Nanobody designs against a PVC group plasmid stabilization system protein

The starting design was a 115-residue nanobody that sat with its CDR1 and CDR2 loops against a mostly helical surface of its target, a plasmid stabilization system protein from the PVC group.

Target sequence (possibly a single domain): MNVQLSGEAERDLLNGVAFYDGGDRHAGDHFLESLTTDLRSLSFLGGVHAMRHGYHCMSASRFPFAIYYAVDSGSIFVIAILDERRDPGWIANRLQLG

Starting nanobody: QLQLVESGGGLVQAGGSMRLSCAASRNIRLMYTGWHRQAPGKQRELVAKIRLIDINYADSVKGRFTISRDNTKNTVYLQMNSLKVEDTAVYYCAATDVETKETYWGQGTQVTVSS

This is the structural model for those sequences.
């Protein structure tokens, strides 16, 4: 299956990289590599994850992040990549709007 | 300033495999990075490029070539399998900054595929 990031999800990913760069430059590199691996796994795992807030939700393998996506006609659309530690109300609002 | 240095090129028999590496002098993780090639008498053409999860290949290499990147080593790789004589070219590493639109080029490495 083809995996695509929305513009908002790409921004989420880059914001996460910048966050981890704040402590150690390699932490940002490790975050990006880990998240990219997780995202690419959706090409064969897309659709298997439980639904939250109307989207499939995959927990990142090595970071406290969740990947929210939809499946449409054999394509995977990632709509958000959010820190699981953020305010739950903010997360719900973000996912209802997008 | 960004410097790119290719390695891994050489002579290989048709049907064989070869791996190219491109070492960058600084972090390139947010850039479009990839490989172009130029055969004698032909225009330079894109072979493969990668940014984040976005990966693109030229139709002529799909299924045979794989691009990858190790951001902790500032290195881009091109794994070339099932090589054909028409893959003979100088292969160039390229990195494009998405904000400034500036593209940096390596010096190139020769790949020669013999029958």
């Amino acid at each position: 299956m083809n995996v695509q990031l929305s513009g908002e999800a790409e921004r989420d990913l880059l914001n996460g990289v910048a966050f981890y760069d704040g402590g150690d430059r390699h932490a940002g590199d490790h975050f990006l590599e880990s998240l990219t691996t997780d995202l690419r796994s959706l090409s064969f795992l897309g659709g298997v994850h439980a639904m939250r807030h109307g989207y499939h939700c995959m927990s990142a393998s090595r970071f406290p992040f969740a990947i929210y996506y939809a499946v449409d006609s054999g394509s995977i659309f990632v709509i958000a990549i959010l820190d699981e530690r953020r305010d739950p109300g903010w997360i719900a609002n973000r996912l209802q709007l997008g | 300033q960004l410097q790119l240095v290719e390695s891994g090129g050489g002579l290989v028999q048709a049907g064989g495999s070869m791996r190219l590496s491109c070492a960058a002098s600084r972090n390139i993780r947010l850039m479009y990075t990839g490989w172009h090639r130029q055969a004698p008498g032909k225009q330079r053409e894109l072979v493969a490029k990668i940014r984040l999860i976005d990966i693109n290949y030229a139709d002529s290499v799909k299924g045979r070539f794989t691009i990858s990147r190790d951001n902790t080593k500032n290195t881009v790789y091109l794994q070339m399998n099932s090589l054909k004589v028409e893959d003979t070219a100088v292969y160039y590493c390229a990195a494009t900054d998405v904000e400034t639109k500036e593209t940096y080029w390596g010096q190139g490495t020769q790949v020669t595929v013999s029958s």

In CDR1, Arg29 formed salt bridges with target Asp21 and Asp29, and Leu30 rested on target Leu14. In CDR2, Arg51 paired with target Glu10, Leu52 lay against target Glu10 and Leu32, and Ile53 sat among target Val3, Leu5, Thr36 and Leu39. All structures and binding effects here were predicted by a model, not measured in a laboratory. Each design was made from the best one so far, called the parent sequence.

1. Swapping Arg51 to Val sharply decreased predicted affinity. Arginine had formed a salt bridge with target Glu10, which a short, nonpolar valine cannot do. The nanobody could no longer be placed reliably, suggesting that this position needed to reach the glutamate.

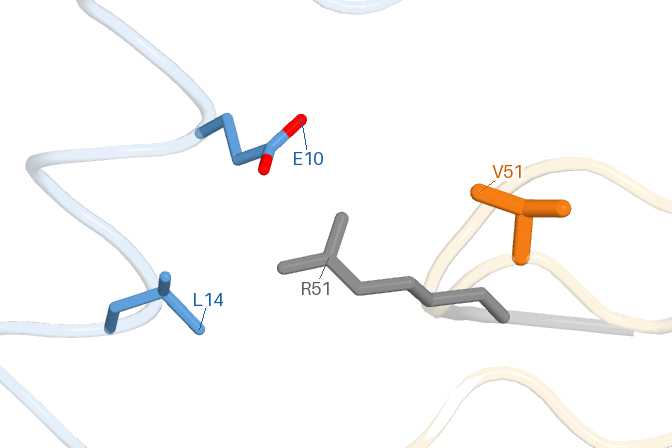
Arg51 to Val, overlaid on the earlier pose near target Glu10 and Leu14, with the old side chain gray, the new one orange and target residues blue. Each close-up shows one of several predicted models, with close polar atoms joined by dashes; the text follows the consensus of the predictions, so the two can differ.

2. With Arg29 to Ile, the design scored far below the parent sequence, and its binding position was uncertain. Isoleucine might have replaced arginine's contact with target Leu32, but it had no charge to offer target Asp21 and Asp29.

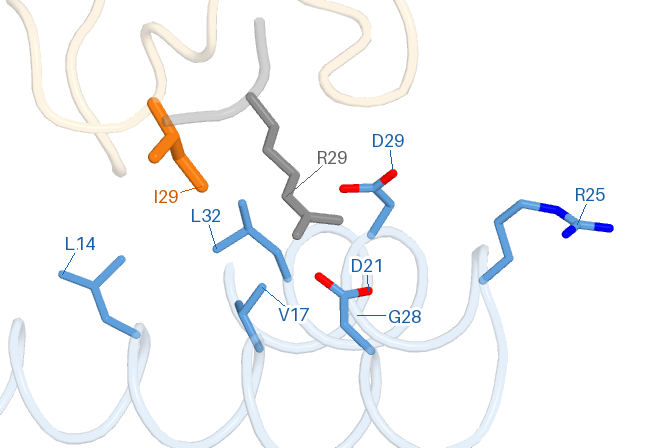
Arg29 to Ile near target Asp21, Asp29 and Leu32.

3. The predicted effect of Arg29 to Gln was strongly negative, again without a dependable complex. Glutamine can donate hydrogen bonds but is neutral, so polarity alone seemed insufficient for the two target aspartates.

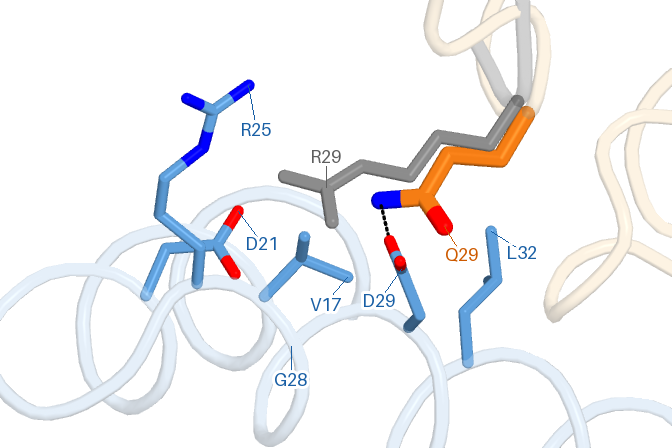
Arg29 to Gln beside target Asp21, Asp29 and Leu32.

4. Arg29 to Lys, Leu30 to Ile and Glu99 to Asp together increased predicted affinity, and this design became the parent sequence. Lys29 kept both salt bridges and the contact with target Leu32 while also lying against target Val17, Gly28 and Asp29. Ile30 still touched target Leu14, and position 99 in CDR3 had no consistent partner before or after. The lysine's closer fit was a plausible cause, though no swap was tested alone.

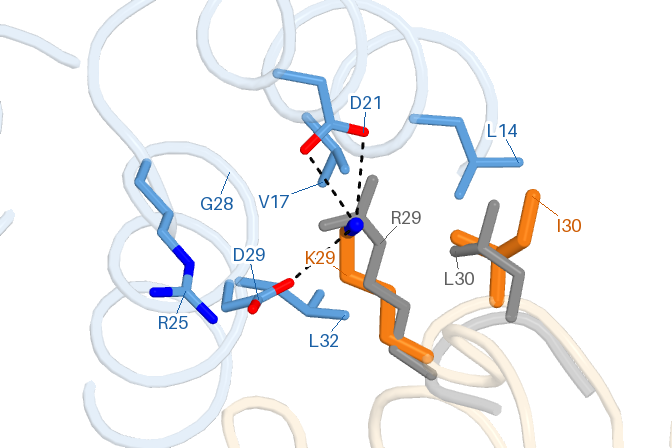
Arg29 to Lys and Leu30 to Ile, with target Leu14, Val17, Asp21 and Asp29.

5. A design combining Asn27 to Asp, Arg51 to Tyr and Leu52 to Tyr scored far below the parent sequence. Asn27 had hydrogen-bonded to target Asp29, which an aspartate could repel. Arg51 had paired with target Glu10, and Leu52 had fitted against target Glu10, Leu13, Leu14 and Leu32, where a ring might be crowded. No reliable structure emerged to distinguish these effects.

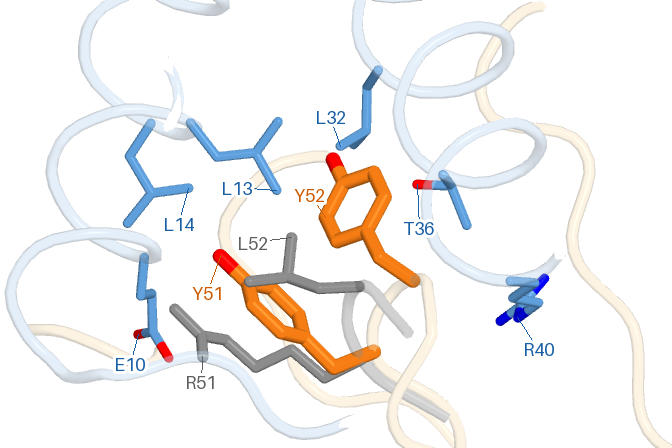
Leu52 to Tyr and Arg51 to Tyr, overlaid on the earlier pose near target Glu10, Leu13, Leu14 and Leu32.

6. Predicted affinity decreased steeply with Leu at 30 and Pro at 53, that is, Ile30 to Leu and Ile53 to Pro. The model found no convincing placement. Leu30 had been workable in the starting design, so suspicion fell on proline, which restricts the backbone and would probably fill less of the site around target Val3, Leu5 and Leu39.

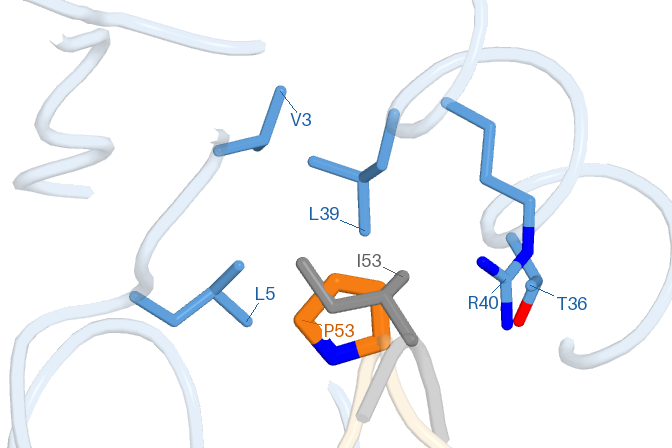
Ile53 to Pro among target Val3, Leu5, Thr36, Leu39 and Arg40.

7. Arg51 to Tyr alone had a positive predicted effect and was carried forward. The salt bridge to target Glu10 gave way to a hydrogen bond and close packing against that residue, apparently a good trade even though Leu52 lost contact with target Leu32. This suggested that the trouble in design 5 involved its other swaps.

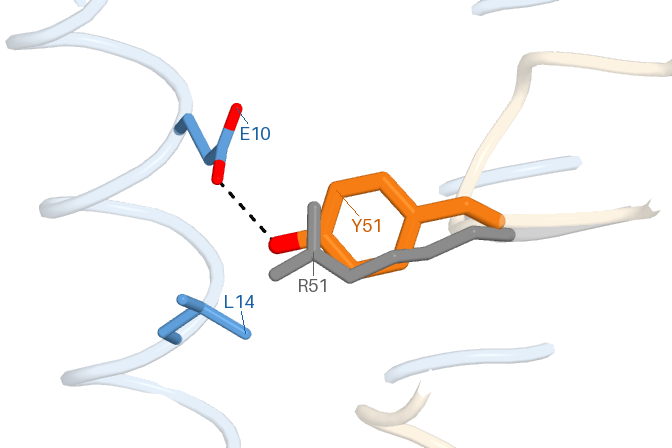
Arg51 to Tyr beside target Glu10 and Leu14.

8. Changing Leu52 to Val greatly decreased predicted affinity and left the complex poorly defined. Leucine had touched target Glu10 and Leu13, with a backbone hydrogen bond to target Arg40. Valine, shorter and branched nearer the backbone, probably could not span that surface.

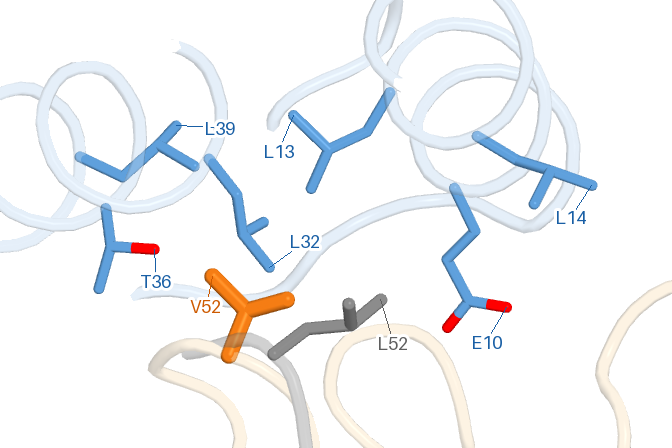
Leu52 to Val near target Glu10, Leu13, Leu14 and Leu32.

9. The Ile55 to Leu design scored about level with the parent sequence and was not kept. Both side chains only grazed target Arg40, so their difference in shape probably mattered little.

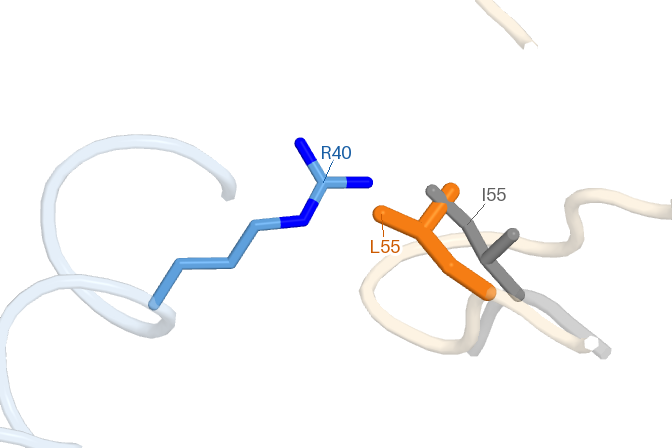
Ile55 to Leu next to target Arg40.

10. Together, Lys29 to Gly, Ile53 to Phe and Ile55 to Val had a strongly negative predicted effect, with no trustworthy binding geometry. Glycine removed the side chain that bridged target Asp21 and Asp29, while phenylalanine may have been too bulky beside target Val3 and Leu5. The three contributions could not be separated.

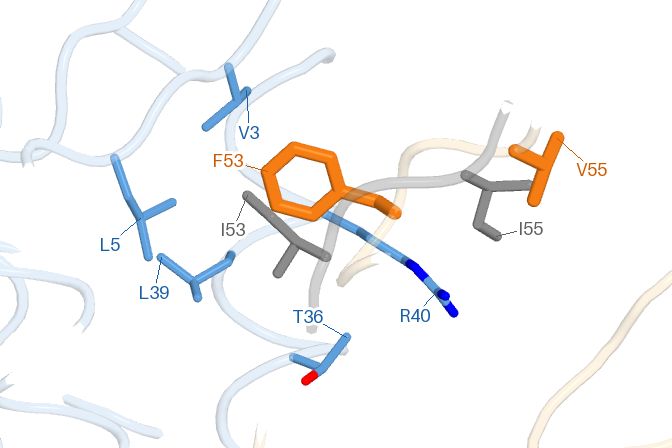
Ile53 to Phe and Ile55 to Val, with target Val3, Leu5, Leu39 and Arg40.

11. With Tyr32 to Glu and Ile50 to Glu, the design scored far above the parent sequence and replaced it. Ile50 had hardly reached target Arg40, whereas Glu50 formed a salt bridge with it, and binder Ile55 now settled against the same arginine. Position 32 had no lasting target contact in either form. The new charge pair was the likeliest explanation, although a contribution from Glu32 could not be excluded.

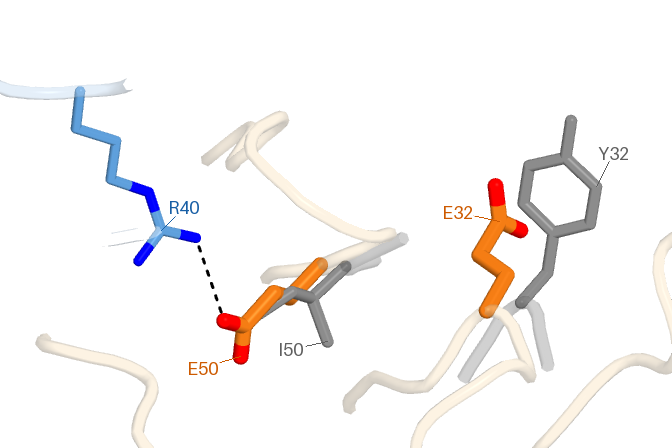
Ile50 to Glu and Tyr32 to Glu, with target Arg40.

12. Reverting Lys29 to Arg, Ile30 to Leu and Glu50 to Ile sharply decreased predicted affinity. Target Arg40 lost its salt bridge and its packing with binder Ile55. Arg29 still paired with both aspartates but no longer lay against target Val17 or Gly28, while Leu30 still met target Leu14. Glu32 remained, and evidently could not offset these reversions.

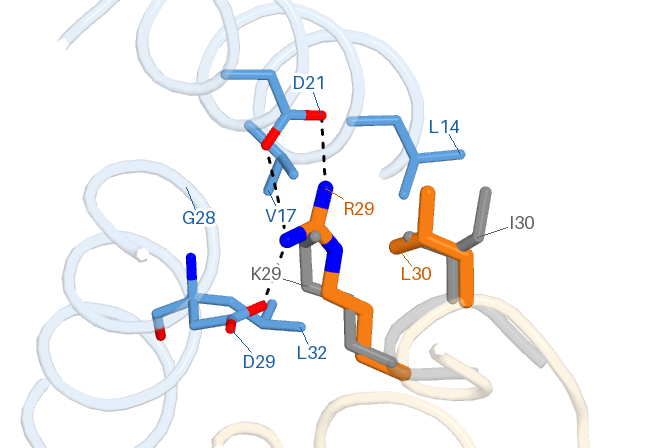
Lys29 to Arg and Ile30 to Leu near target Leu14, Val17, Asp21 and Asp29.

13. For Tyr51 to Lys, the predicted effect was strongly negative. Lysine made a salt bridge with target Glu10, and binder Asp99 gained another with target Arg11. However, the tyrosine's packing disappeared, along with the hydrogen bond from Asn27 to target Asp29, the contact of Lys29 with target Gly28, and the backbone hydrogen bond between Ile53 and target Arg40. Extra charge pairs apparently did not compensate for a looser fit.

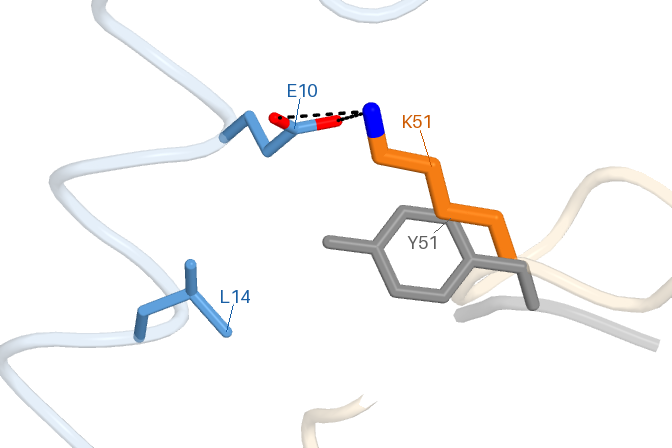
Tyr51 to Lys beside target Glu10 and Leu14.

14. The design carrying Lys29 to Arg, Ile30 to Leu and Tyr51 to Arg scored far below the parent sequence. Both arginines formed salt bridges and Leu30 touched target Leu14, but packing was lost from position 29 to target Val17, Gly28 and Asp29, from 51 to target Glu10, and from Leu52 to target Leu13. Because Glu50 stayed, the earlier swaps appeared to matter as a group in their own right.

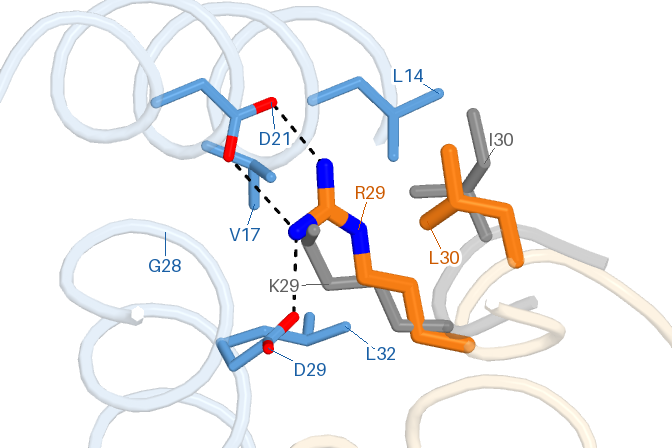
Lys29 to Arg and Ile30 to Leu, with target Leu14, Val17, Gly28 and Asp29.

15. Swapping Ile53 to Tyr decreased predicted affinity. Tyrosine kept most of the isoleucine's contacts, apart from packing against target Arg40, and added hydrogen bonds to the backbone of target Val3 and Leu5. Binder Leu52 also regained target Leu32. These contacts did not readily explain the decrease.

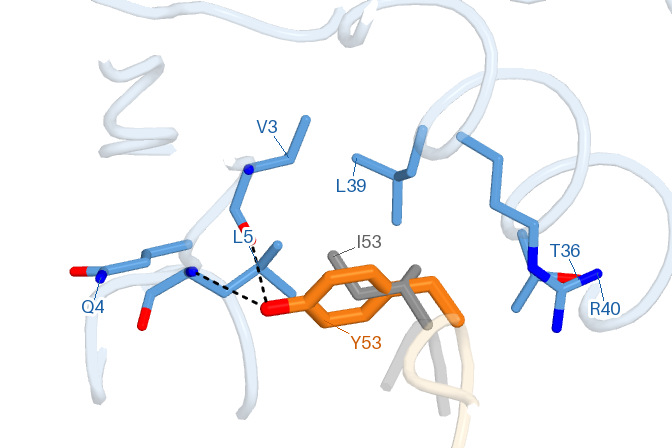
Ile53 to Tyr among target Val3, Gln4, Leu5, Thr36, Leu39 and Arg40.

16. Ile53 to Leu had a large negative predicted effect. Leucine still met target Leu5, Thr36 and Leu39 but lost target Val3 and Arg40, including the backbone hydrogen bond, and binder Ile55 also came away from that arginine. Since the two side chains are equal in size, the position of the branch seemed to matter.

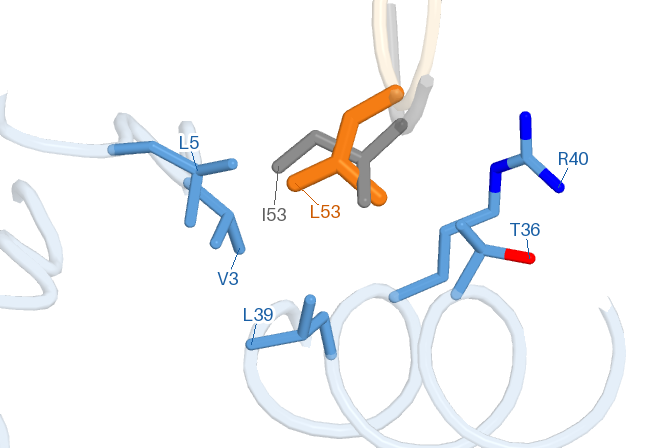
Ile53 to Leu among target Val3, Leu5, Thr36, Leu39 and Arg40.

17. After Leu52 to Phe, Ile53 to Phe and Asp54 to Glu, predicted affinity decreased greatly, and the model could not settle on a complex. Asp54 had only skimmed target Val3 and Arg40. Two adjacent rings replacing closely fitted aliphatic side chains were the more likely problem, though this was not isolated.

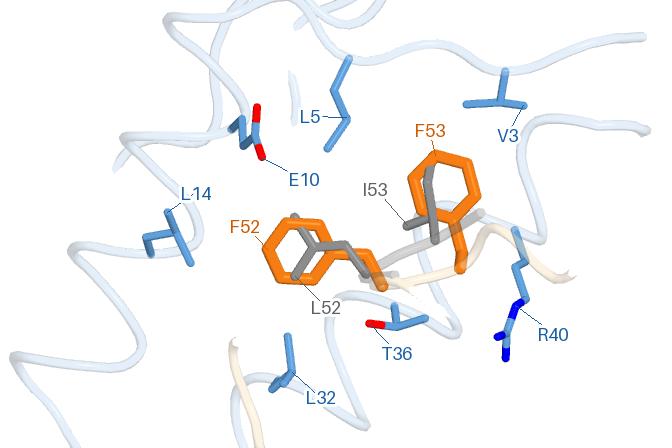
Ile53 to Phe and Leu52 to Phe near target Val3, Leu5, Glu10 and Leu32.

18. With Asp54 to Pro, the design scored far below the parent sequence. The aspartate's marginal contacts with target Val3 and Arg40 vanished, and Tyr51 stopped packing against target Glu10. So large an effect from a peripheral residue suggested that proline had altered the shape of CDR2.

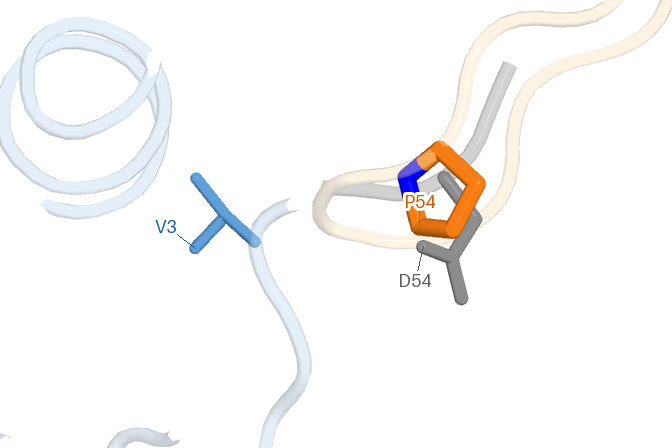
Asp54 to Pro near target Val3.

19. The combination of Lys29 to Arg, Tyr51 to Arg and Glu102 to Thr had a negative predicted effect. The arginines again made salt bridges with less packing, Ile30 lost target Leu14, and Leu52 lost target Leu13. Position 102 had no regular target contact either way. The decline was milder than in design 14, which could reflect either Ile30 or Thr102.

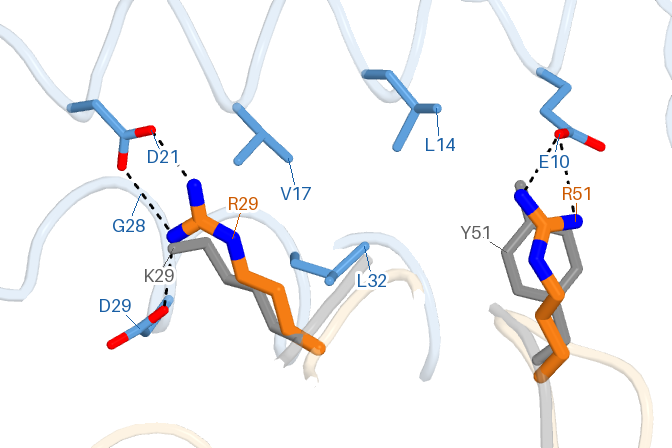
Lys29 to Arg and Tyr51 to Arg, with target Glu10, Val17, Asp21 and Asp29.

The best overall was design 11, which scored far above the start and had a confidently predicted interface. It carried Arg29 to Lys, Leu30 to Ile, Tyr32 to Glu, Ile50 to Glu, Arg51 to Tyr and Glu99 to Asp.

Final nanobody: QLQLVESGGGLVQAGGSMRLSCAASRNIKIMETGWHRQAPGKQRELVAKEYLIDINYADSVKGRFTISRDNTKNTVYLQMNSLKVEDTAVYYCAATDVDTKETYWGQGTQVTVSS

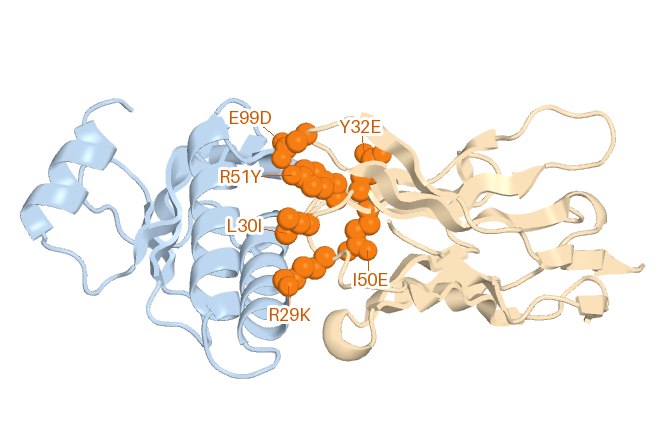
The whole final complex, with the target pale blue, the binder pale orange and side chains that differ from the start as orange spheres.

The predictions favored a binder that held this target through CDR1 and CDR2. In CDR1, they called for a positive charge at 29 between target Asp21 and Asp29, with lysine in the best designs, and an aliphatic residue at 30 against target Leu14. In CDR2, they favored tyrosine at 51 against target Glu10, leucine at 52 beside target Leu13, and isoleucine at 53 between the target's strand (Val3, Leu5) and helix (Thr36, Leu39). Glutamate at 50 facing target Arg40 was also favored, although it was only tested alongside Glu32.

The predictions argued against neutral residues at 29, valine at 51 or 52, reshaped or aromatic side chains at 53, and proline at 53 or 54. They also disfavored giving up the tyrosine's packing at 51 for a salt bridge: matching the target's charges appeared to help most when the close fit was preserved.